# Mutating a minibinder against an ACT domain-containing protein

The target is an ACT domain-containing protein from Mycobacteriales.

Target sequence: MRTAVVRVGVDPAGELGAEQLSDGMATLRELLGDRGAEVLDNQLAELPAHRREVEVLIAGDDAPELQAIAMDLCAKAFGTSPAAGVVTFVSRGTDEDVRGVLAGFGLTGDIERTVDGEGWDVVTVTLDKADLARIPESRVHTALEASLNCEVHIRTV

Starting binder: MSKEKKIKIYKELLEILQGSTANELPKVLPFVKNNEEYYAAISSNKILKRKYERKIQYLKDPDATSVEKYQLLENAKEAVLKAIEKEEQ

Co-folded model of the target and the binder:
């Protein structure tokens, strides 16, 4: 069973002020806690209304079902008509998940897994140097390290 | 440091991480580093030490997303669990 990240626009019509957004978040955390789910921290009041999106972490494999659950809880918590956002899944560190991270940056690359002389898993990702002209290597590296629980090296060609 | 003391410290570290949120991680990891006993136990396992130090470095990235922080927290818990398993073999 995987963990989904369900994104929900909680105030698309711009109806709520900062106090109402804070109260809605507190209510949402309570409702999610009752289900063993959670919501990632955010700064909704600092966003324009159309970008007031929460990220709900909920266990399951059926994205439409999990989206419906998160939408219902957000409607209850904020008293609004929420907008559906993107559903993604928390990485398990497979090569497919790594390719997904790269694709999110618009990148493709070769993945090589090795074990060094001390028994460490090391993943080397080979990228086209031209592709990194528009994306800081450090951002790609952080995302890959978060996705993988091992040492990551980026090599350019 | 003795095997039994390492296991005790690793279990304490795991409890701290299990009680933490992803956004607390930038505070938790430096706190652990500043504790002499905890950092000594971490440093006695080269895999755990390297993973710990890399996570501190990545949490300095101001552009790290909430999902990336969540992932880093889960990875930290797994690294400590594997260190416990290694000592218990």
């Amino acid at each position: 069973m995987r963990t989904a990240v369900v994104r929900v626009g909680v105030d698309p019509a711009g109806e709520l002020g900062a106090e109402q957004l804070s109260d809605g978040m507190a209510t949402l955390r309570e409702l999610l806690g009752d289900r063993g789910a959670e919501v990632l921290d955010n700064q909704l009041a600092e966003l324009p209304a159309h970008r007031r999106e929460v990220e709900v972490l909920i266990a399951g494999d059926d994205a439409p079902e999990l989206q419906a659950i998160a939408m219902d809880l957000c409607a209850k918590a904020f008293g609004t008509s929420p907008a559906a956002g993107v559903v993604t899944f928390v990485s398990r560190g497979t090569d497919e998940d790594v390719r997904g991270v790269l694709a999110g940056f618009g990148l493709t690359g070769d993945i090589e897994r090795t074990v060094d002389g001390e028994g460490w898993d090391v993943v080397t990702v080979t990228l086209d140097k031209a592709d990194l002209a528009r994306i800081p290597e450090s951002r790609v590296h952080t995302a890959l390290e978060a996705s993988l629980n091992c040492e990551v090296h980026i090599r350019t060609v | 440091m003795s095997k039994e003391k390492k296991i005790k410290i690793y279990k304490e570290l795991l409890e701290i991480l299990q009680g933490s949120t992803a956004n607390e991680l930038p505070k938790v990891l430096p706190f652990v580093k500043n504790n002499e006993e905890y950092y000594a136990a971490i440093s006695s396992n080269k895999i755990l030490k390297r993973k710990y130090e890399r996570k501190i470095q990545y949490l300095k990235d101001p552009d790290a997303t909430s999902v990336e922080k969540y992932q880093l927290l889960e990875n930290a818990k797994e690294a400590v669990l594997k260190a416990i398993e290694k000592e218990e073999q």

All structures and effects described here come from computation, and none was measured in an experiment.

## Proline in place of Lys46

The binder's Lys46 opens its fourth helix and forms a salt bridge with the target's Glu118. With proline there, the mutant outperforms the starting design in silico and becomes the best design so far. Pro46 only grazes the target's Glu118 and Trp120, so the benefit may lie in proline's rigid ring, which suits the first turn of a helix.

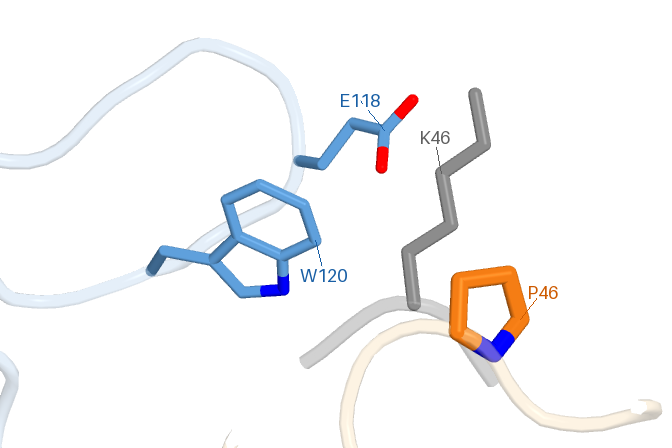
Proline in place of Lys46 near Glu118 and Trp120, with the old side chain gray, the new one orange and target residues blue. Here and below, any dashes link polar atoms that lie close in one sampled model; only those that persist from model to model count as bonds in the text.

## Proline in place of Asp61

Asp61, in the loop after the binder's fourth helix, rests against the target's Thr142 and hydrogen-bonds to it. Predicted affinity falls sharply with proline, so aspartate stays. Pro61 makes no lasting contact with the target. It cannot replace the hydrogen bond, and it may also distort the loop.

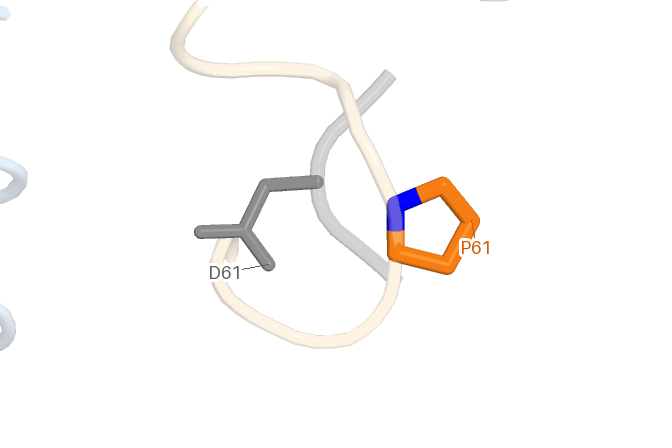
Proline in place of Asp61, with the old binder overlaid on the new pose.

## Histidine in place of Tyr58

Tyr58, in the binder's fourth helix, lies against the target's His141, Thr142 and Glu145 and hydrogen-bonds to His141. The histidine mutant is predicted to bind better and takes over as the best design so far. His58 keeps those contacts and adds a hydrogen bond to Thr142. A compact polar side chain seems to suit this polar stretch of target helix.

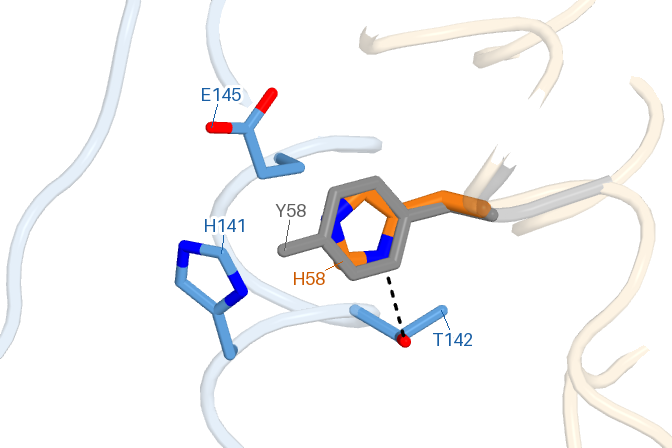
Histidine in place of Tyr58, beside the target's His141, Thr142 and Glu145.

## Asparagine in place of His58

Next, asparagine replaces the binder's new histidine, with its hydrogen bonds to the target's His141 and Thr142. Predicted affinity is about the same, and histidine is kept. Asn58 gives up the packing and hydrogen-bonds to the target's Glu145 instead, suggesting that a small polar residue has more than one way to fit here.

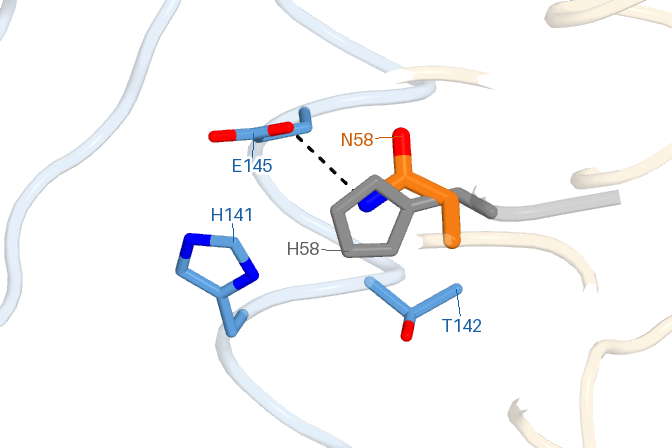
Asparagine in place of His58, near the target's His141, Thr142 and Glu145.

## Phenylalanine in place of Gln71

In the binder's fifth helix, Gln71 touches the target's Val90 and Ala146 and hydrogen-bonds to the backbone of Ala146. Phenylalanine is expected to hurt and is not adopted. Its ring touches both residues and reaches the target's Thr3 and Arg92 as well, but the extra packing apparently does not make up for the lost hydrogen bond.

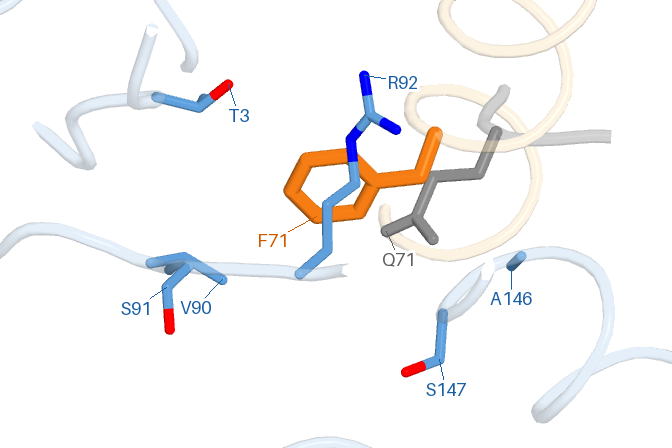
Phenylalanine in place of Gln71, among target residues including Thr3, Val90, Arg92 and Ala146.

## Arginine in place of Lys55

From the binder's fourth helix, Lys55 forms a salt bridge with the target's Glu145 and hydrogen-bonds to the backbone of Glu145, Leu148 and Cys150. The arginine mutant underperforms in silico, so lysine remains. Arg55 keeps the salt bridge but trades the backbone bonds for contact with the target's Asn149. Lysine's compact charged tip probably fits better among the carbonyl oxygens where the target's helix ends.

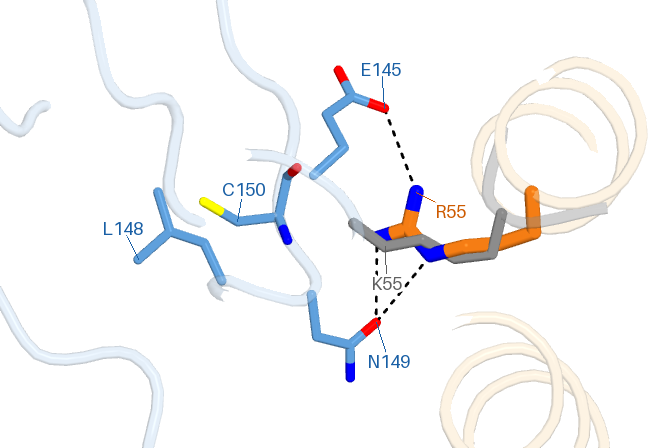
Arginine in place of Lys55, with the target's Glu145, Leu148, Asn149 and Cys150.

## Aspartate in place of Glu68

Glu68, in the binder's fifth helix, pairs with the target's Arg139 in a salt bridge and lies over Ala143 and Ala146. The aspartate mutant is expected to be a much weaker binder and is dropped. It cannot be placed on the target with confidence, so its contacts are unknown. A side chain one carbon shorter may struggle to reach the arginine while covering the alanines.

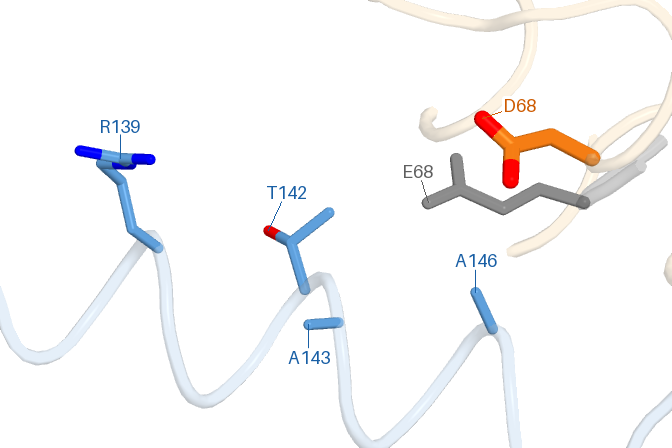
Aspartate in place of Glu68, shown with the target's Arg139, Thr142, Ala143 and Ala146.

## Asparagine in place of Leu72

One helical turn along, the binder's Leu72 nestles against the target's Glu145 and Ala146. With asparagine, the design is predicted to bind far worse, and leucine stays. Asn72 hardly reaches Ala146, and the binder's Lys55 loses its bonds to Glu145 and Leu148. Leucine likely supplies nonpolar cover that also steadies the neighboring polar contacts.

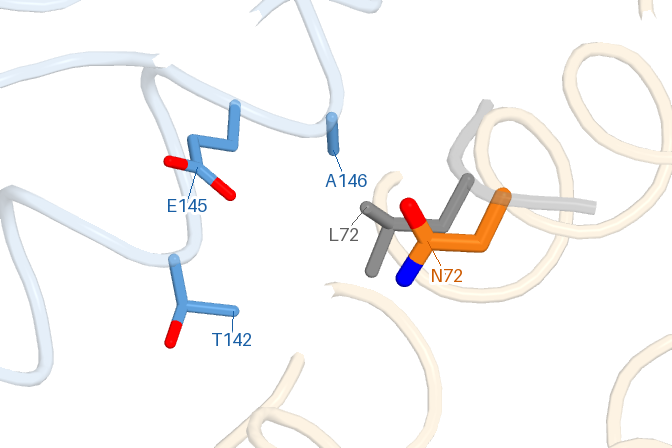
Asparagine in place of Leu72, near the target's Thr142, Glu145 and Ala146.

## Isoleucine in place of Tyr70

Tyr70 extends from the binder's fifth helix onto a hydrophobic patch formed by the target's Leu40, Leu57 and Val90. Isoleucine underperforms badly in silico and is set aside. No reliable binding pose emerges, which leaves the reason uncertain. Isoleucine is hydrophobic but may lack the reach and breadth of an aromatic ring.

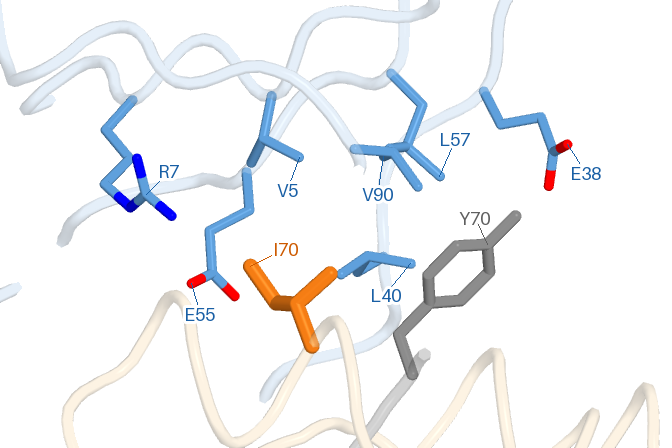
Isoleucine in place of Tyr70, with target residues including Leu40, Leu57 and Val90.

## Serine in place of Asn45

The binder's Asn45 sits in the loop just before Pro46 and has no stable contact with the target. Serine is expected to help, and this mutant becomes the best design so far. Ser45 makes no lasting contact either, so the interface does not explain the gain. Serine often caps the start of a helix, and it may do that well ahead of the proline.

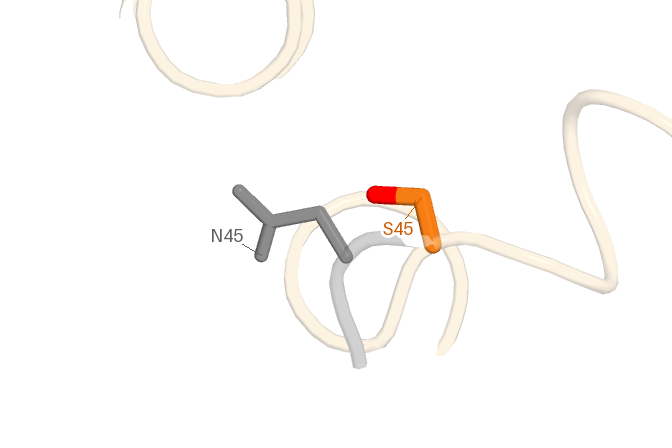
Serine in place of Asn45, with no target residue close enough to draw.

## Tryptophan in place of Tyr70

In the updated binder, Tyr70 rests on the target's Leu40 and Leu57. Tryptophan leaves predicted affinity essentially unchanged, so tyrosine is retained. Trp70 covers both leucines and also touches the target's Glu38 and Val90. The patch appears to accept either large aromatic ring, with no reward for the extra area.

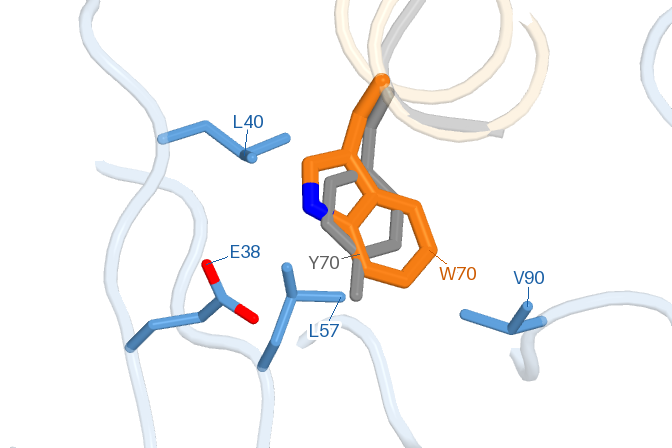
Tryptophan in place of Tyr70, against the target's Glu38, Leu40, Leu57 and Val90.

## Phenylalanine in place of Arg50

Arg50, in the binder's fourth helix, lies against the target's Trp120 and forms salt bridges with Asp116, Glu118 and Glu151. Phenylalanine brings a steep fall in predicted affinity and is discarded. Phe50 has no sustained contact with the target, even with the tryptophan. This acidic cluster evidently favors a long, positively charged side chain.

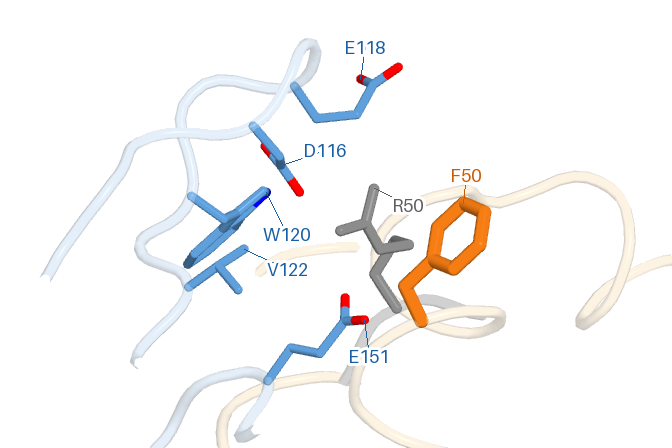
Phenylalanine in place of Arg50, with target residues including Asp116, Glu118, Trp120 and Glu151.

## Leucine in place of Ala79

Ala79 lies farther along the binder's fifth helix and makes no regular contact with the target. The leucine mutant is predicted to bind much worse, so alanine stays. Leu79 just brushes the target's Asn149, while the binder's Thr21 loses its hold on the target's Asp41. The cause is unclear, though the added bulk may disturb the binder's own packing.

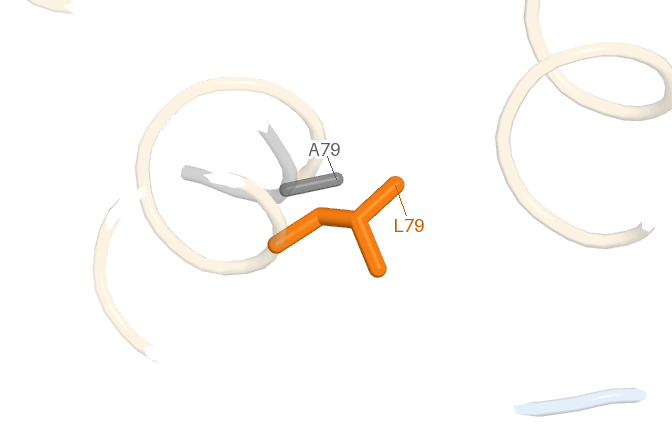
Leucine in place of Ala79, with no target residue near enough to show.

## Lysine in place of His58

The binder's His58 now sits against the target's His141, Thr142 and Glu145, with a hydrogen bond to Thr142. The lysine mutant is expected to be a weaker binder and is not kept. Lys58 touches the same residues and adds a hydrogen bond to His141, so its contacts do not account for the decline. A long, flexible chain may cost more to hold in place.

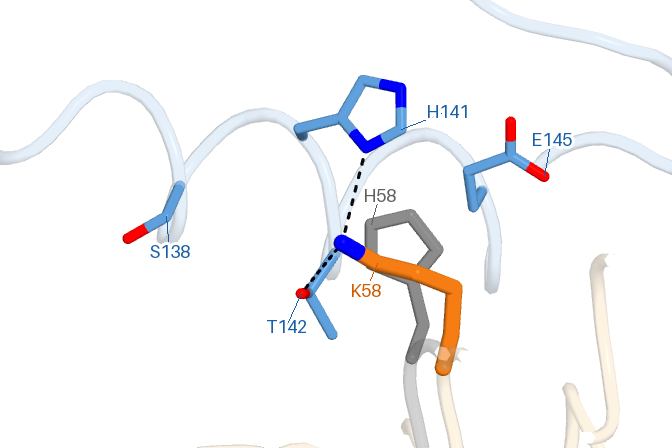
Lysine in place of His58, beside the target's Ser138, His141, Thr142 and Glu145.

## Glutamate in place of Asp63

Asp63, in the loop before the binder's fifth helix, leans on the target's Arg139. Glutamate is predicted to bind about equally well, and aspartate is left in place. Glu63 makes the same contact with the same charge, so length seems to matter little here.

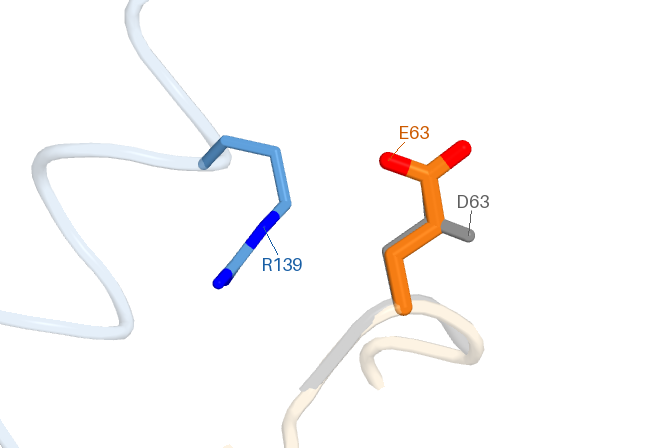
Glutamate in place of Asp63, next to the target's Arg139.

## Glutamate in place of Leu72

This mutation puts a charge where the binder's Leu72 meets the target's Glu145 and Ala146. It is expected to hurt a great deal, and leucine again stays. Glu72 touches only Ala146, and the binder's Lys55 loses its bond to the backbone of Glu145. As with asparagine, a polar group probably makes poor cover here, and Glu145 may also repel it.

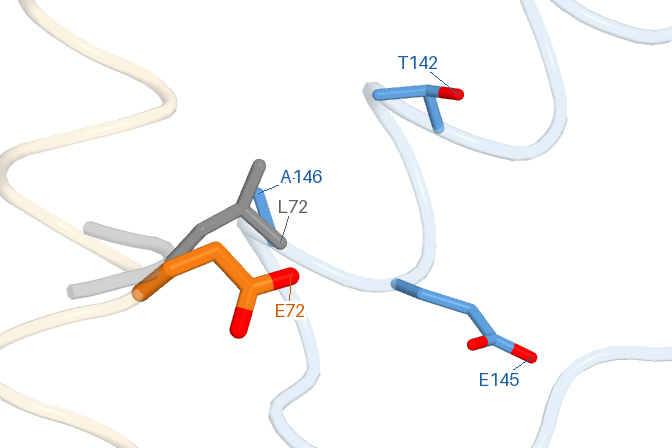
Glutamate in place of Leu72, near the target's Thr142, Glu145 and Ala146.

## Glutamate in place of Lys55

Glutamate reverses the charge of the binder's Lys55, which bonds to the target's Glu145 and the nearby backbone. Predicted affinity falls a long way, and the mutation is rejected. Glu55 in the binder makes no stable contact with the target. It cannot donate hydrogen bonds to backbone carbonyls and is likely repelled by Glu145.

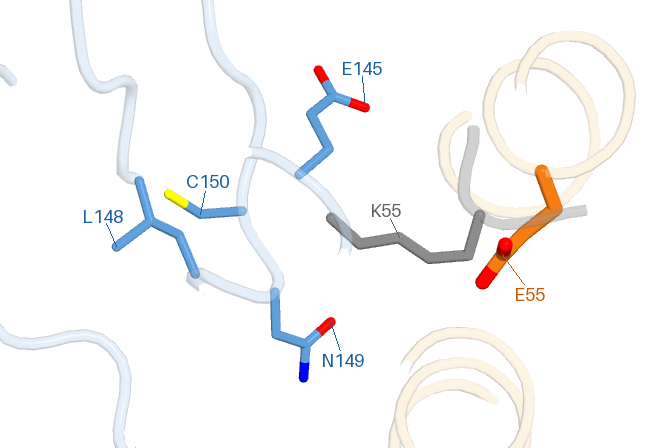
Glutamate in place of Lys55, shown with the target's Glu145, Leu148, Asn149 and Cys150.

## What this target wants from a binder

The best design overall carries serine in place of Asn45, proline in place of Lys46 and histidine in place of Tyr58. It is predicted to bind far better than the starting design, with a confidently modelled interface.

Final binder: MSKEKKIKIYKELLEILQGSTANELPKVLPFVKNNEEYYAAISSSPILKRKYERKIQHLKDPDATSVEKYQLLENAKEAVLKAIEKEEQ

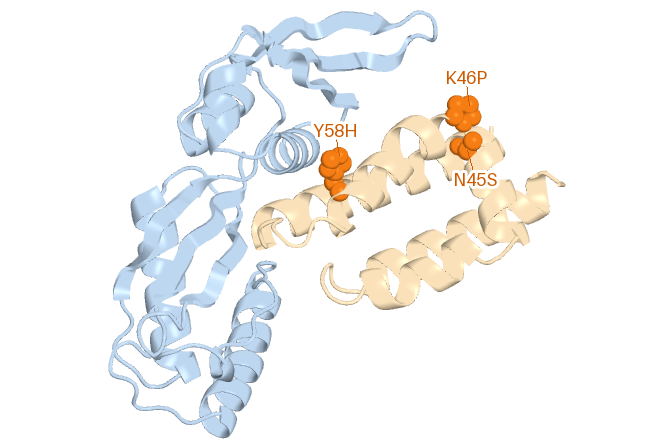
The final complex, with the target pale blue, the binder pale orange and the mutated side chains as orange spheres.

The binder's fourth and fifth helices carry most of the interface. On the fourth, the predictions favor arginine at 50 for the target's acidic cluster around Trp120, and lysine at 55 for Glu145 and the neighboring backbone. They prefer a compact polar residue at 58, either histidine or asparagine, and serine followed by proline where the helix begins. In the loop that follows, they favor aspartate at 61 against the target's Thr142 and accept either acidic residue at 63.

On the fifth helix, the predictions favor glutamate at 68 to reach the target's Arg139 and a large aromatic ring at 70 over Leu40 and Leu57. Glutamine at 71 and leucine at 72 suit the surface around the target's Ala146.

The predictions argue most strongly against losing the positive charge at binder positions 50 or 55, placing proline at 61, shortening 68, giving up the ring at 70, making 72 polar or adding bulk at 79. Touching more of the target is not enough in itself, as the larger rings at 70 and 71 bring no predicted gain.